Scientist: What is the target?

Colleague: A plasmid stabilization system protein from Maricaulaceae, possibly just one domain. The site spans strands, loops and helices, mixing hydrophobic and charged side chains.

Scientist: The target sequence is: MRIELSTRAAADLRNLYLQGAEDFGILQAENYLATLEDSLRLIGEFPYAGTAGNSTDPTLRAYSVKSHRILYRIRDGSVPLIIRILHARQLPPELA

The starting nanobody is: EVQLVESGGGLVQAGGSLRLSCVASGITISGDLMAWYRQPPGNERDWVATIDDGGTTYADSVKGRFTVSRDNAKNTLYLQMNSLEPEDTATYYCWDILDLIWGQGTLVTVSS

The predicted pose of the binder on its target:
């Protein structure tokens, strides 16, 4: 099952890996990236796995992965669009 | 430096119209996933509409009465509100979802 990464989400992944490698070392960063990739595969297979925020656009969902949240949009006739991959503190309350 | 600024709010009688503007500075909003939200007095922010490259989606409560548009040359998002009702009374916010930036809000009051 496939997803589409937005340009912003691809940059989020790259920056997350680079910062994790600098802070915790390459092995830890690779393990965390693998966990994120597993979550992205799960979203592609089960687009409704994430949660919708209260009083928000019903097509927007967030999926929790450790300290991060994958913000994505469900689209009719297309694979889910991954919008951002944010630290939990960055997720607006409207989407939690 | 990076800001979204809403304007165009005010007092209007039921059945009237207003056009809200959201002017961006410090970022370019062309092609961004953008939204309008509103916060009625004493309540949570509610989704109004979302616009992306593929078009616009609306909450059921405003569909047919509200229209979102974007003027890329002016770096501005608009909300045209027609057939206003007292329950449309709220502070209206624009939101750049990709850049996670909210505007300050503009108050719309609809009197009966």
């Amino acid at each position: 099952m496939r997803i589409e990464l937005s340009t912003r989400a691809a940059a989020d992944l790259r920056n997350l890996y680079l910062q994790g490698a600098e802070d915790f070392g390459i092995l830890q960063a690779e393990n965390y990236l693998a966990t994120l990739e597993d979550s992205l595969r799960l979203i592609g297979e089960f687009p409704y796995a994430g949660t919708a925020g209260n009083s928000t656009d019903p097509t927007l969902r967030a999926y929790s992965v450790k300290s991060h949240r994958i913000l994505y949009r469900i689209r009719d006739g297309s694979v889910p669009l991954i919008i951002r991959i944010l630290h939990a503190r960055q997720l607006p309350p409207e989407l939690a | 430096e990076v800001q979204l600024v809403e304007s165009g709010g005010g007092l209007v009688q039921a059945g009237g119209s207003l056009r809200l503007s959201c002017v961006a500075s410090g970022i370019t909003i062309s092609g961004d996933l953008m939204a309008w939200y509103r916060q009625p007095p004493g309540n949570e922010r509610d989704w109004v509409a979302t616009i992306d490259d593929g078009g616009t989606t609306y909450a059921d409560s405003v569909k047919g009465r509200f229209t979102v548009s974007r003027d890329n040359a002016k770096n501005t998002l608009y909300l045209q509100m027609n057939s206003l009702e007292p329950e449309d009374t709220a502070t209206y916010y624009c939101w750049d979802i990709l850049d996670l930036i909210w505007g300050q809000g503009t108050l719309v009051t609809v009197s009966s």

Colleague: Numbering runs sequentially along each chain, without an antibody scheme. Every structure and binding effect here comes from computation, not experiment.

Scientist: Take threonine 50 to lysine in the binder's CDR2, where threonine hydrogen-bonds to target Asp57. Which direction does predicted binding move?

Colleague: Sharply downward, with no reliable pose. Lysine could in principle pair with aspartate, but may be too long here, with target Arg73 nearby to repel it.

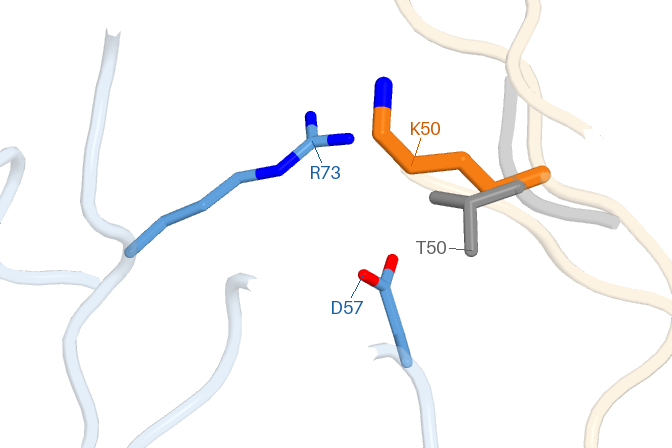
Threonine 50 to lysine near target Asp57 and Arg73, with the old side chain gray, the new one orange and target residues blue. These views use one predicted model apiece and draw its polar contacts as dashes; the text counts only contacts that most of the models share.

Scientist: In CDR3, Leu100 rests against target Leu86. Would leucine 100 to isoleucine outcompete the running best?

Colleague: No, it is predicted to lose. Isoleucine touches target Pro92 instead, perhaps because its earlier branching changes its reach.

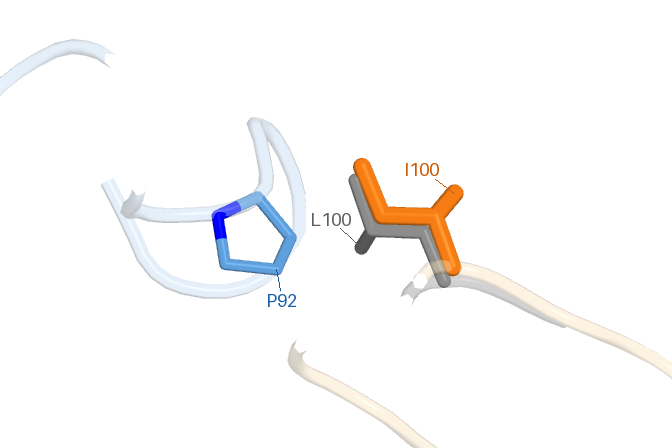
Leucine 100 to isoleucine beside target Pro92.

Scientist: Now glycine 54 to lysine in CDR2, with isoleucine 97 to valine in CDR3. The glycine has no lasting contact, and the isoleucine grazes target Leu60 and Leu71. Does this mutant attach better?

Colleague: Yes, in the prediction, and it becomes the running best. Binder Val97 and Leu98 now lie against target Ile83, while Lys54 finds no lasting partner. The loop may sit more snugly, but neither mutation can take the credit alone.

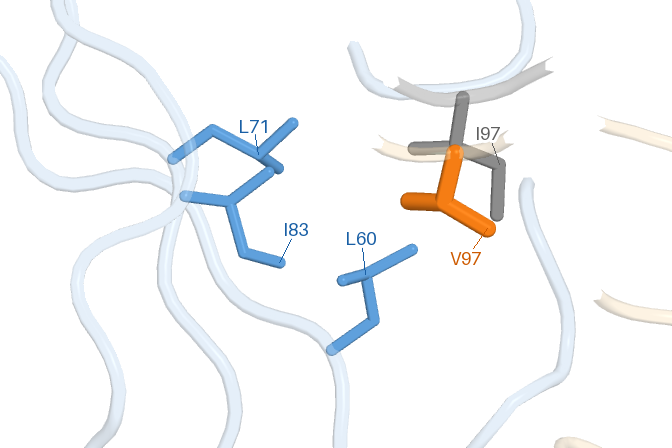
Isoleucine 97 to valine among target Leu60, Leu71 and Ile83.

Scientist: Next are leucine 33 to arginine in CDR1 and leucine 98 to aspartate in CDR3. Both leucines touch target Ile83; Leu33 also contacts target Arg73, and Leu98 has a backbone hydrogen bond to target Arg84. Where does binding go?

Colleague: Far downward in the prediction, with no dependable pose. Placing charges beside hydrophobic Ile83 may be costly, though the blame cannot be divided.

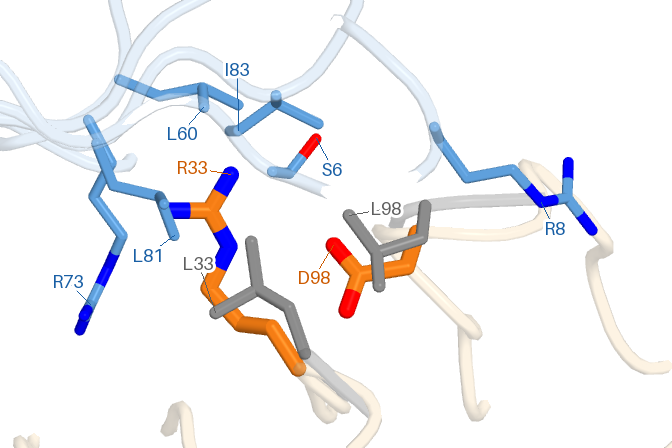
Leucine 33 to arginine and leucine 98 to aspartate near target Arg8, Arg73 and Ile83.

Scientist: Would leucine 98 to threonine, altering that same Ile83 contact, outcompete the running best?

Colleague: Yes, by a wide predicted margin, so it carries forward. Threonine keeps the backbone bond to target Arg84 and leans on target Arg8. Binder Asp46 gains a hydrogen bond to target Thr56, Thr50 a backbone bond to target Arg73, and Trp95 contact with target Glu94. Trp95 leaves target Leu60, and Val97 leaves Ile83. The smaller residue may let the whole interface resettle.

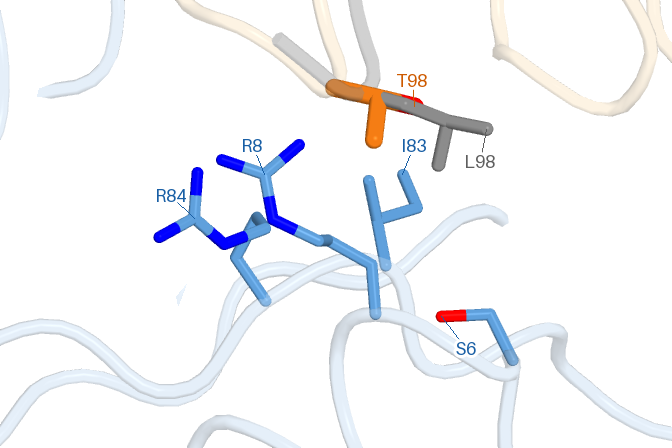
Leucine 98 to threonine near target Arg8, Ile83 and Arg84.

Scientist: Binder Thr50 now engages both target Asp57 and Arg73. With threonine 50 to lysine on this background, is attachment better?

Colleague: No, it is predicted to be far poorer, without a trustworthy pose. Again, a long positive side chain seems ill-suited to this spot.

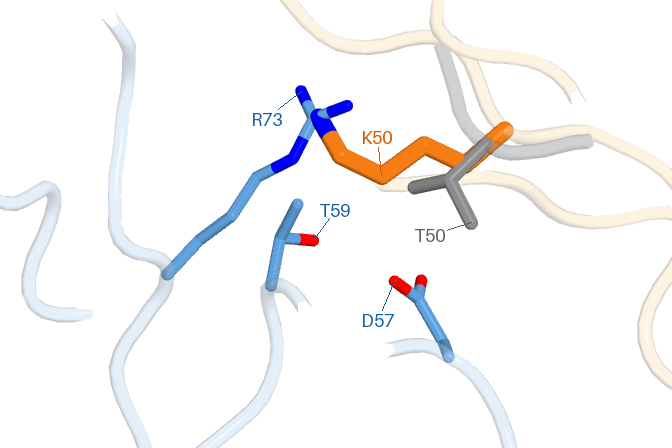
Threonine 50 to lysine near target Asp57, Thr59 and Arg73.

Scientist: Binder Thr98 touches target Arg8 and bonds to Arg84. Which way does threonine 98 to asparagine move binding?

Colleague: Steeply downward, as modelled. Asparagine keeps the backbone bond but lies on target Ile83, and the binder's Asp46 bond and Trp95 contact with target Glu94 disappear. Being small and polar seems insufficient; threonine's branched shape may matter.

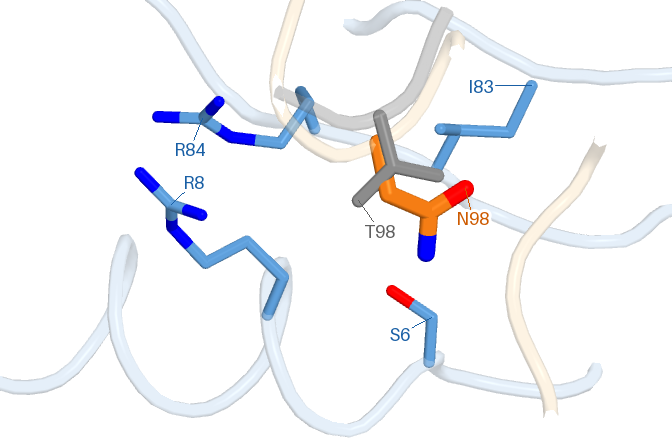
Threonine 98 to asparagine near target Arg8, Ile83 and Arg84.

Scientist: CDR3's Asp99 forms a salt bridge with target Arg8. Would aspartate 99 to phenylalanine beat the running best?

Colleague: No, it is expected to lose badly. The ring lies against Arg8, and binder Thr98 picks up target Ile83, but packing apparently cannot replace the charge pair.

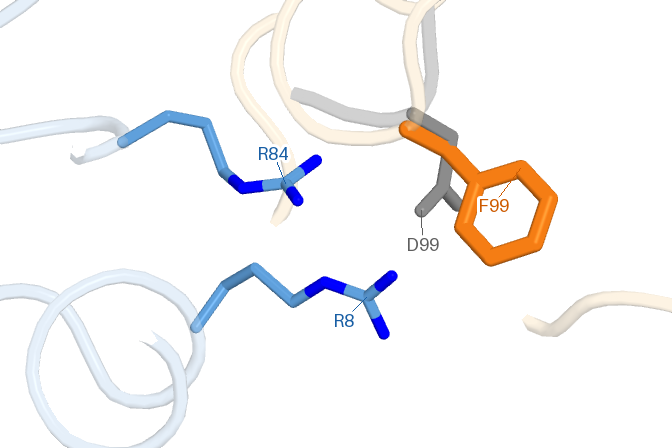
Aspartate 99 to phenylalanine beside target Arg8 and Arg84.

Scientist: Does threonine 50 to glutamate, between target Asp57 and Arg73, improve attachment?

Colleague: No, predicted attachment is much weaker. Glutamate forms a salt bridge with Arg73 and a hydrogen bond to target Thr59, but brings its negative charge close to Asp57. Binder contacts with target Ser55 and Thr56 are also lost. With opposite charges flanking it, this position probably suits a short, neutral residue.

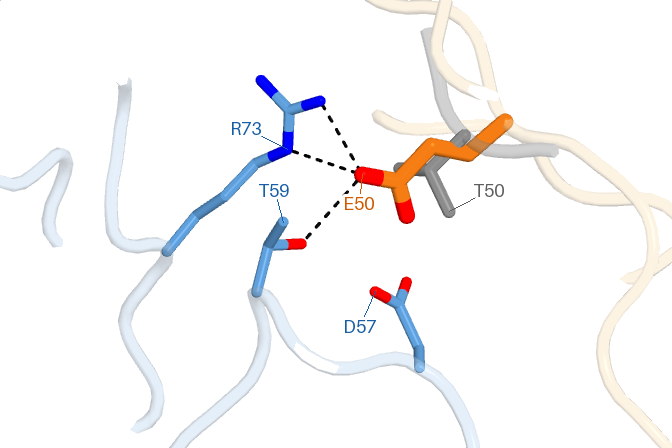
Threonine 50 to glutamate among target Asp57, Thr59 and Arg73.

Scientist: Binder Leu33 touches target Arg73 and Ile83. Where does leucine 33 to valine take binding?

Colleague: Upward in the prediction, making this the running best. Valine keeps Ile83 and releases Arg73, while binder Val97 settles against target Leu60. Less bulk may let neighbouring residues fit better.

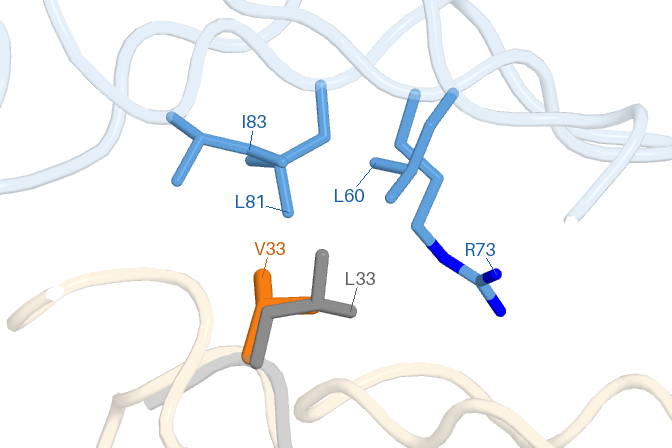
Leucine 33 to valine near target Leu60, Arg73, Leu81 and Ile83.

Scientist: CDR2's Asp52 forms salt bridges with target Arg73 and Arg75 and touches Leu81. Would aspartate 52 to asparagine outcompete the running best?

Colleague: No, it is predicted to fall far behind, and no convincing pose emerges. Asparagine is nearly the same size, which points to the missing charge.

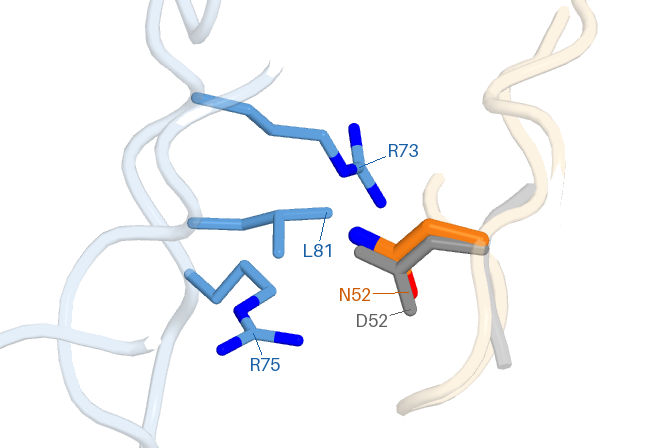
Aspartate 52 to asparagine near target Arg73, Arg75 and Leu81.

Scientist: Binder Val97 sits against target Leu60. Is attachment better after valine 97 to alanine?

Colleague: No, it is modelled as weaker. Alanine only brushes target Leu71, Ile83 and Arg84. Binder Thr98 gains a backbone bond to target Arg8, but that seemingly cannot offset the lost hydrophobic packing.

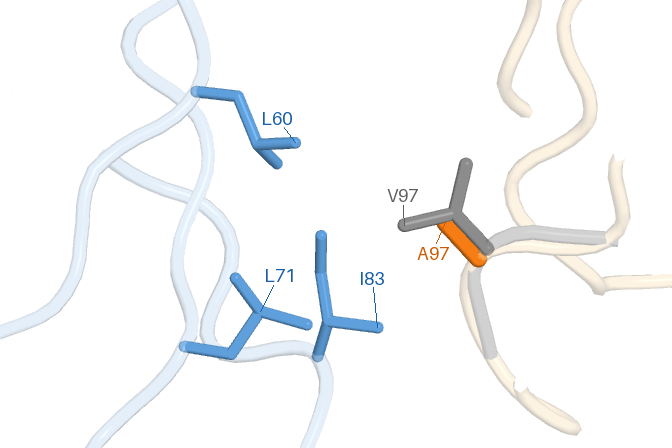
Valine 97 to alanine among target Leu60, Leu71 and Ile83.

Scientist: Binder Leu100 now touches both target Leu86 and Pro92. Which direction does leucine 100 to isoleucine move binding here?

Colleague: Nowhere; the prediction stays about flat, so leucine remains. Isoleucine again contacts Pro92 without Leu86. The contacts don't explain why this costs something only on the starting background.

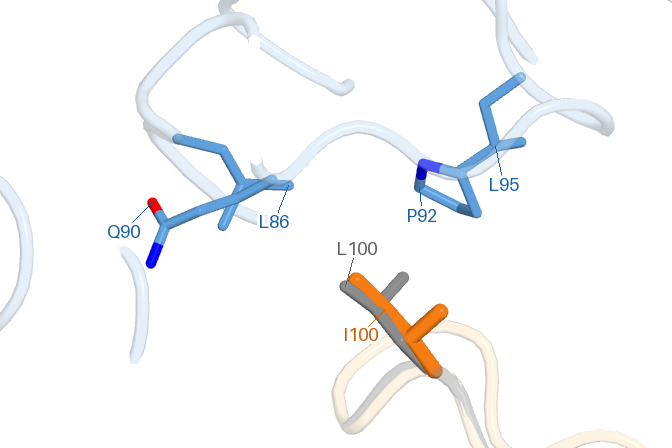
Leucine 100 to isoleucine near target Leu86, Gln90, Pro92 and Leu95.

Scientist: Would aspartate 52 to serine, replacing the partner of target Arg73 and Arg75, beat the running best?

Colleague: No, it is predicted to lose heavily. The binder adopts a different pose, with serine hydrogen-bonded to target Asp57. The salt bridges probably help fix its orientation.

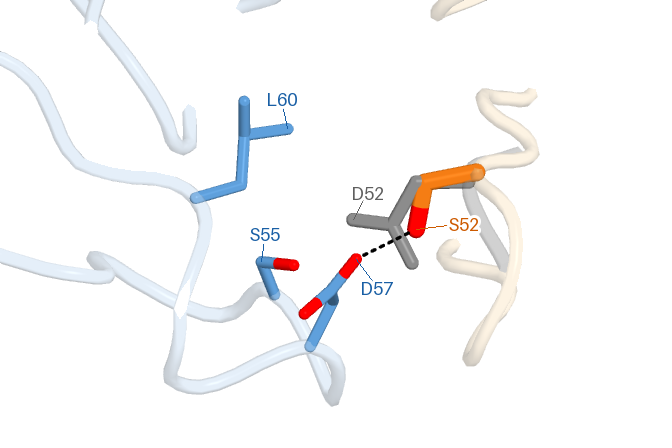
Aspartate 52 to serine near target Ser55, Asp57 and Leu60.

Scientist: CDR3's Trp95 lies against target Leu60 and Leu95. Does tryptophan 95 to tyrosine make it attach better?

Colleague: No, predicted attachment is about as before, and tryptophan stays. Tyrosine only skims target Pro92, Glu94 and Leu95, and binder Tyr37 loses its hydrogen bond to target Ser55's backbone. The contacts alone don't account for this tolerance.

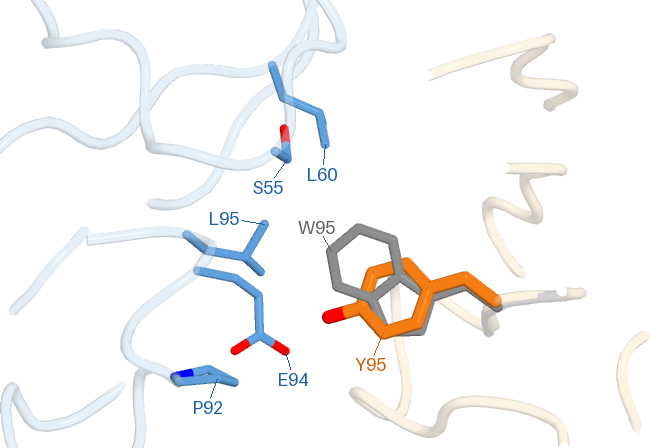
Tryptophan 95 to tyrosine near target Leu60, Pro92, Glu94 and Leu95.

Scientist: What about threonine 98 to glutamate, where threonine leans on target Arg8? Which way does binding go?

Colleague: Downward, as computed. Glutamate keeps the backbone bond to target Arg84 but lies on Ile83, as leucine and asparagine do, without pairing with Arg8. Binder Asp53 gains a salt bridge with target Arg75 but approaches like-charged Glu4, which loses the salt bridge it has by now formed with binder Lys54. The longer side chain may shift the fit.

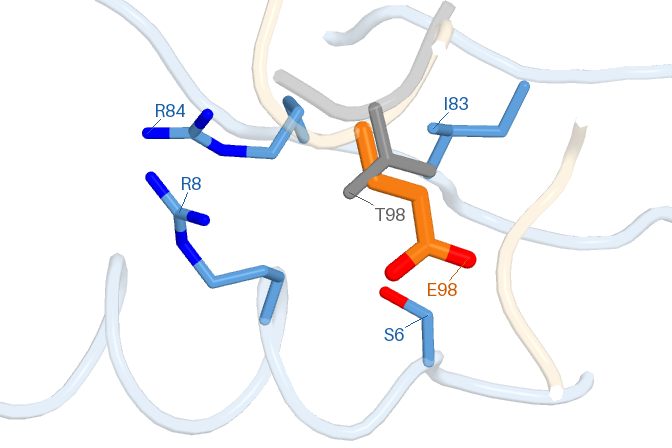
Threonine 98 to glutamate near target Arg8, Ile83 and Arg84.

Scientist: Binder Val33 contacts target Ile83. Would valine 33 to glutamate outcompete the running best?

Colleague: No, it is expected to lose by a lot. Glutamate keeps Ile83 and pairs with target Arg73, but binder Thr50 loses its backbone bond to Arg73, and binder Asp52 loses target Arg75 and Leu81. The new salt bridge appears to disrupt a better network.

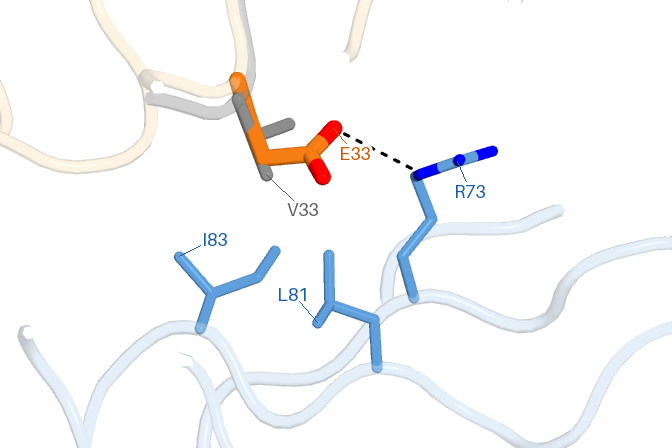
Valine 33 to glutamate near target Arg73, Leu81 and Ile83.

Scientist: The binder's own Thr56, in CDR2, just grazes target Arg73. Is attachment better with threonine 56 to glutamate?

Colleague: No, it is predicted to be much the same, so threonine stays. Glutamate also only grazes Arg73, and binder Thr50 loses its backbone bond there. The position is probably too peripheral for charge to help.

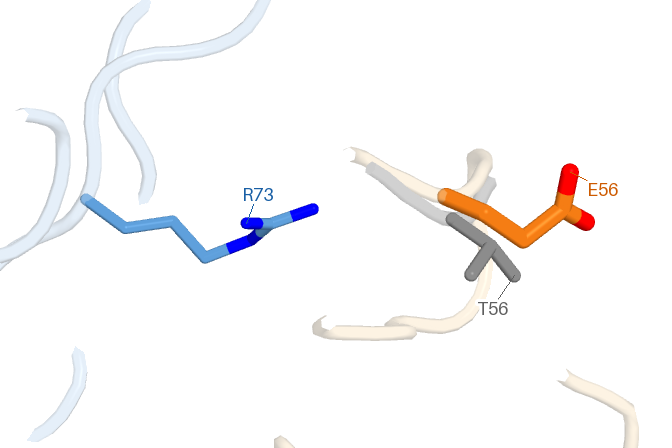
Binder threonine 56 to glutamate beside target Arg73.

Scientist: Besides pairing with the arginines, binder Asp52 touches target Leu81. Where does aspartate 52 to leucine send binding?

Colleague: Far downward in the prediction. Leucine keeps Leu81 but cannot form the salt bridges, and binder Lys54 loses target Glu4. As with asparagine and serine, the absent negative charge is the likely cause.

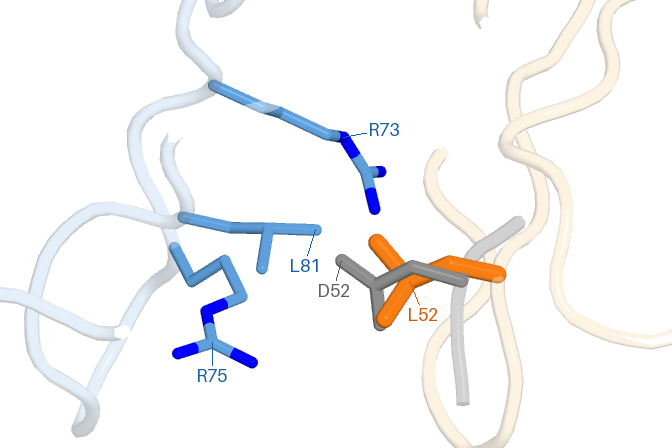
Aspartate 52 to leucine near target Arg73, Arg75 and Leu81.

Scientist: Which design is best overall?

Colleague: The one combining leucine 33 to valine, glycine 54 to lysine, isoleucine 97 to valine and leucine 98 to threonine. It is predicted to bind far better than the start, with a confidently modelled interface.

Its sequence is: EVQLVESGGGLVQAGGSLRLSCVASGITISGDVMAWYRQPPGNERDWVATIDDKGTTYADSVKGRFTVSRDNAKNTLYLQMNSLEPEDTATYYCWDVTDLIWGQGTLVTVSS

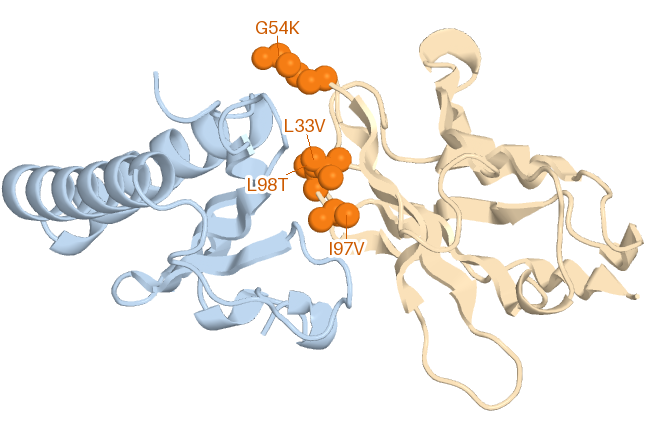
The final complex, with the target pale blue, the binder pale orange and side chains differing from the start as orange spheres.

Scientist: So what does this target want from a binder?

Colleague: The predictions favor aspartates at binder position 52, facing target Arg73 and Arg75, and at 99, facing Arg8. They favor threonine at 50, bonding to target Asp57 and Arg73, and at 98, against Arg8 with a backbone bond to Arg84. Compact valines suit 33 and 97, against target Ile83 and Leu60, though alanine at 97 seems too small.

Binder framework residues Tyr37 and Trp47 hold the target loop from Ser55 to Pro58, and Trp102 meets target Glu94. Binder Lys54 pairs with target Glu4, but its separate worth is unknown. Binder positions 56, 95 and 100 tolerate the substitutions tried on this design.

The predictions argue against removing either aspartate's charge, or putting long charged side chains at 33, 50 or 98, even where a new salt bridge can form.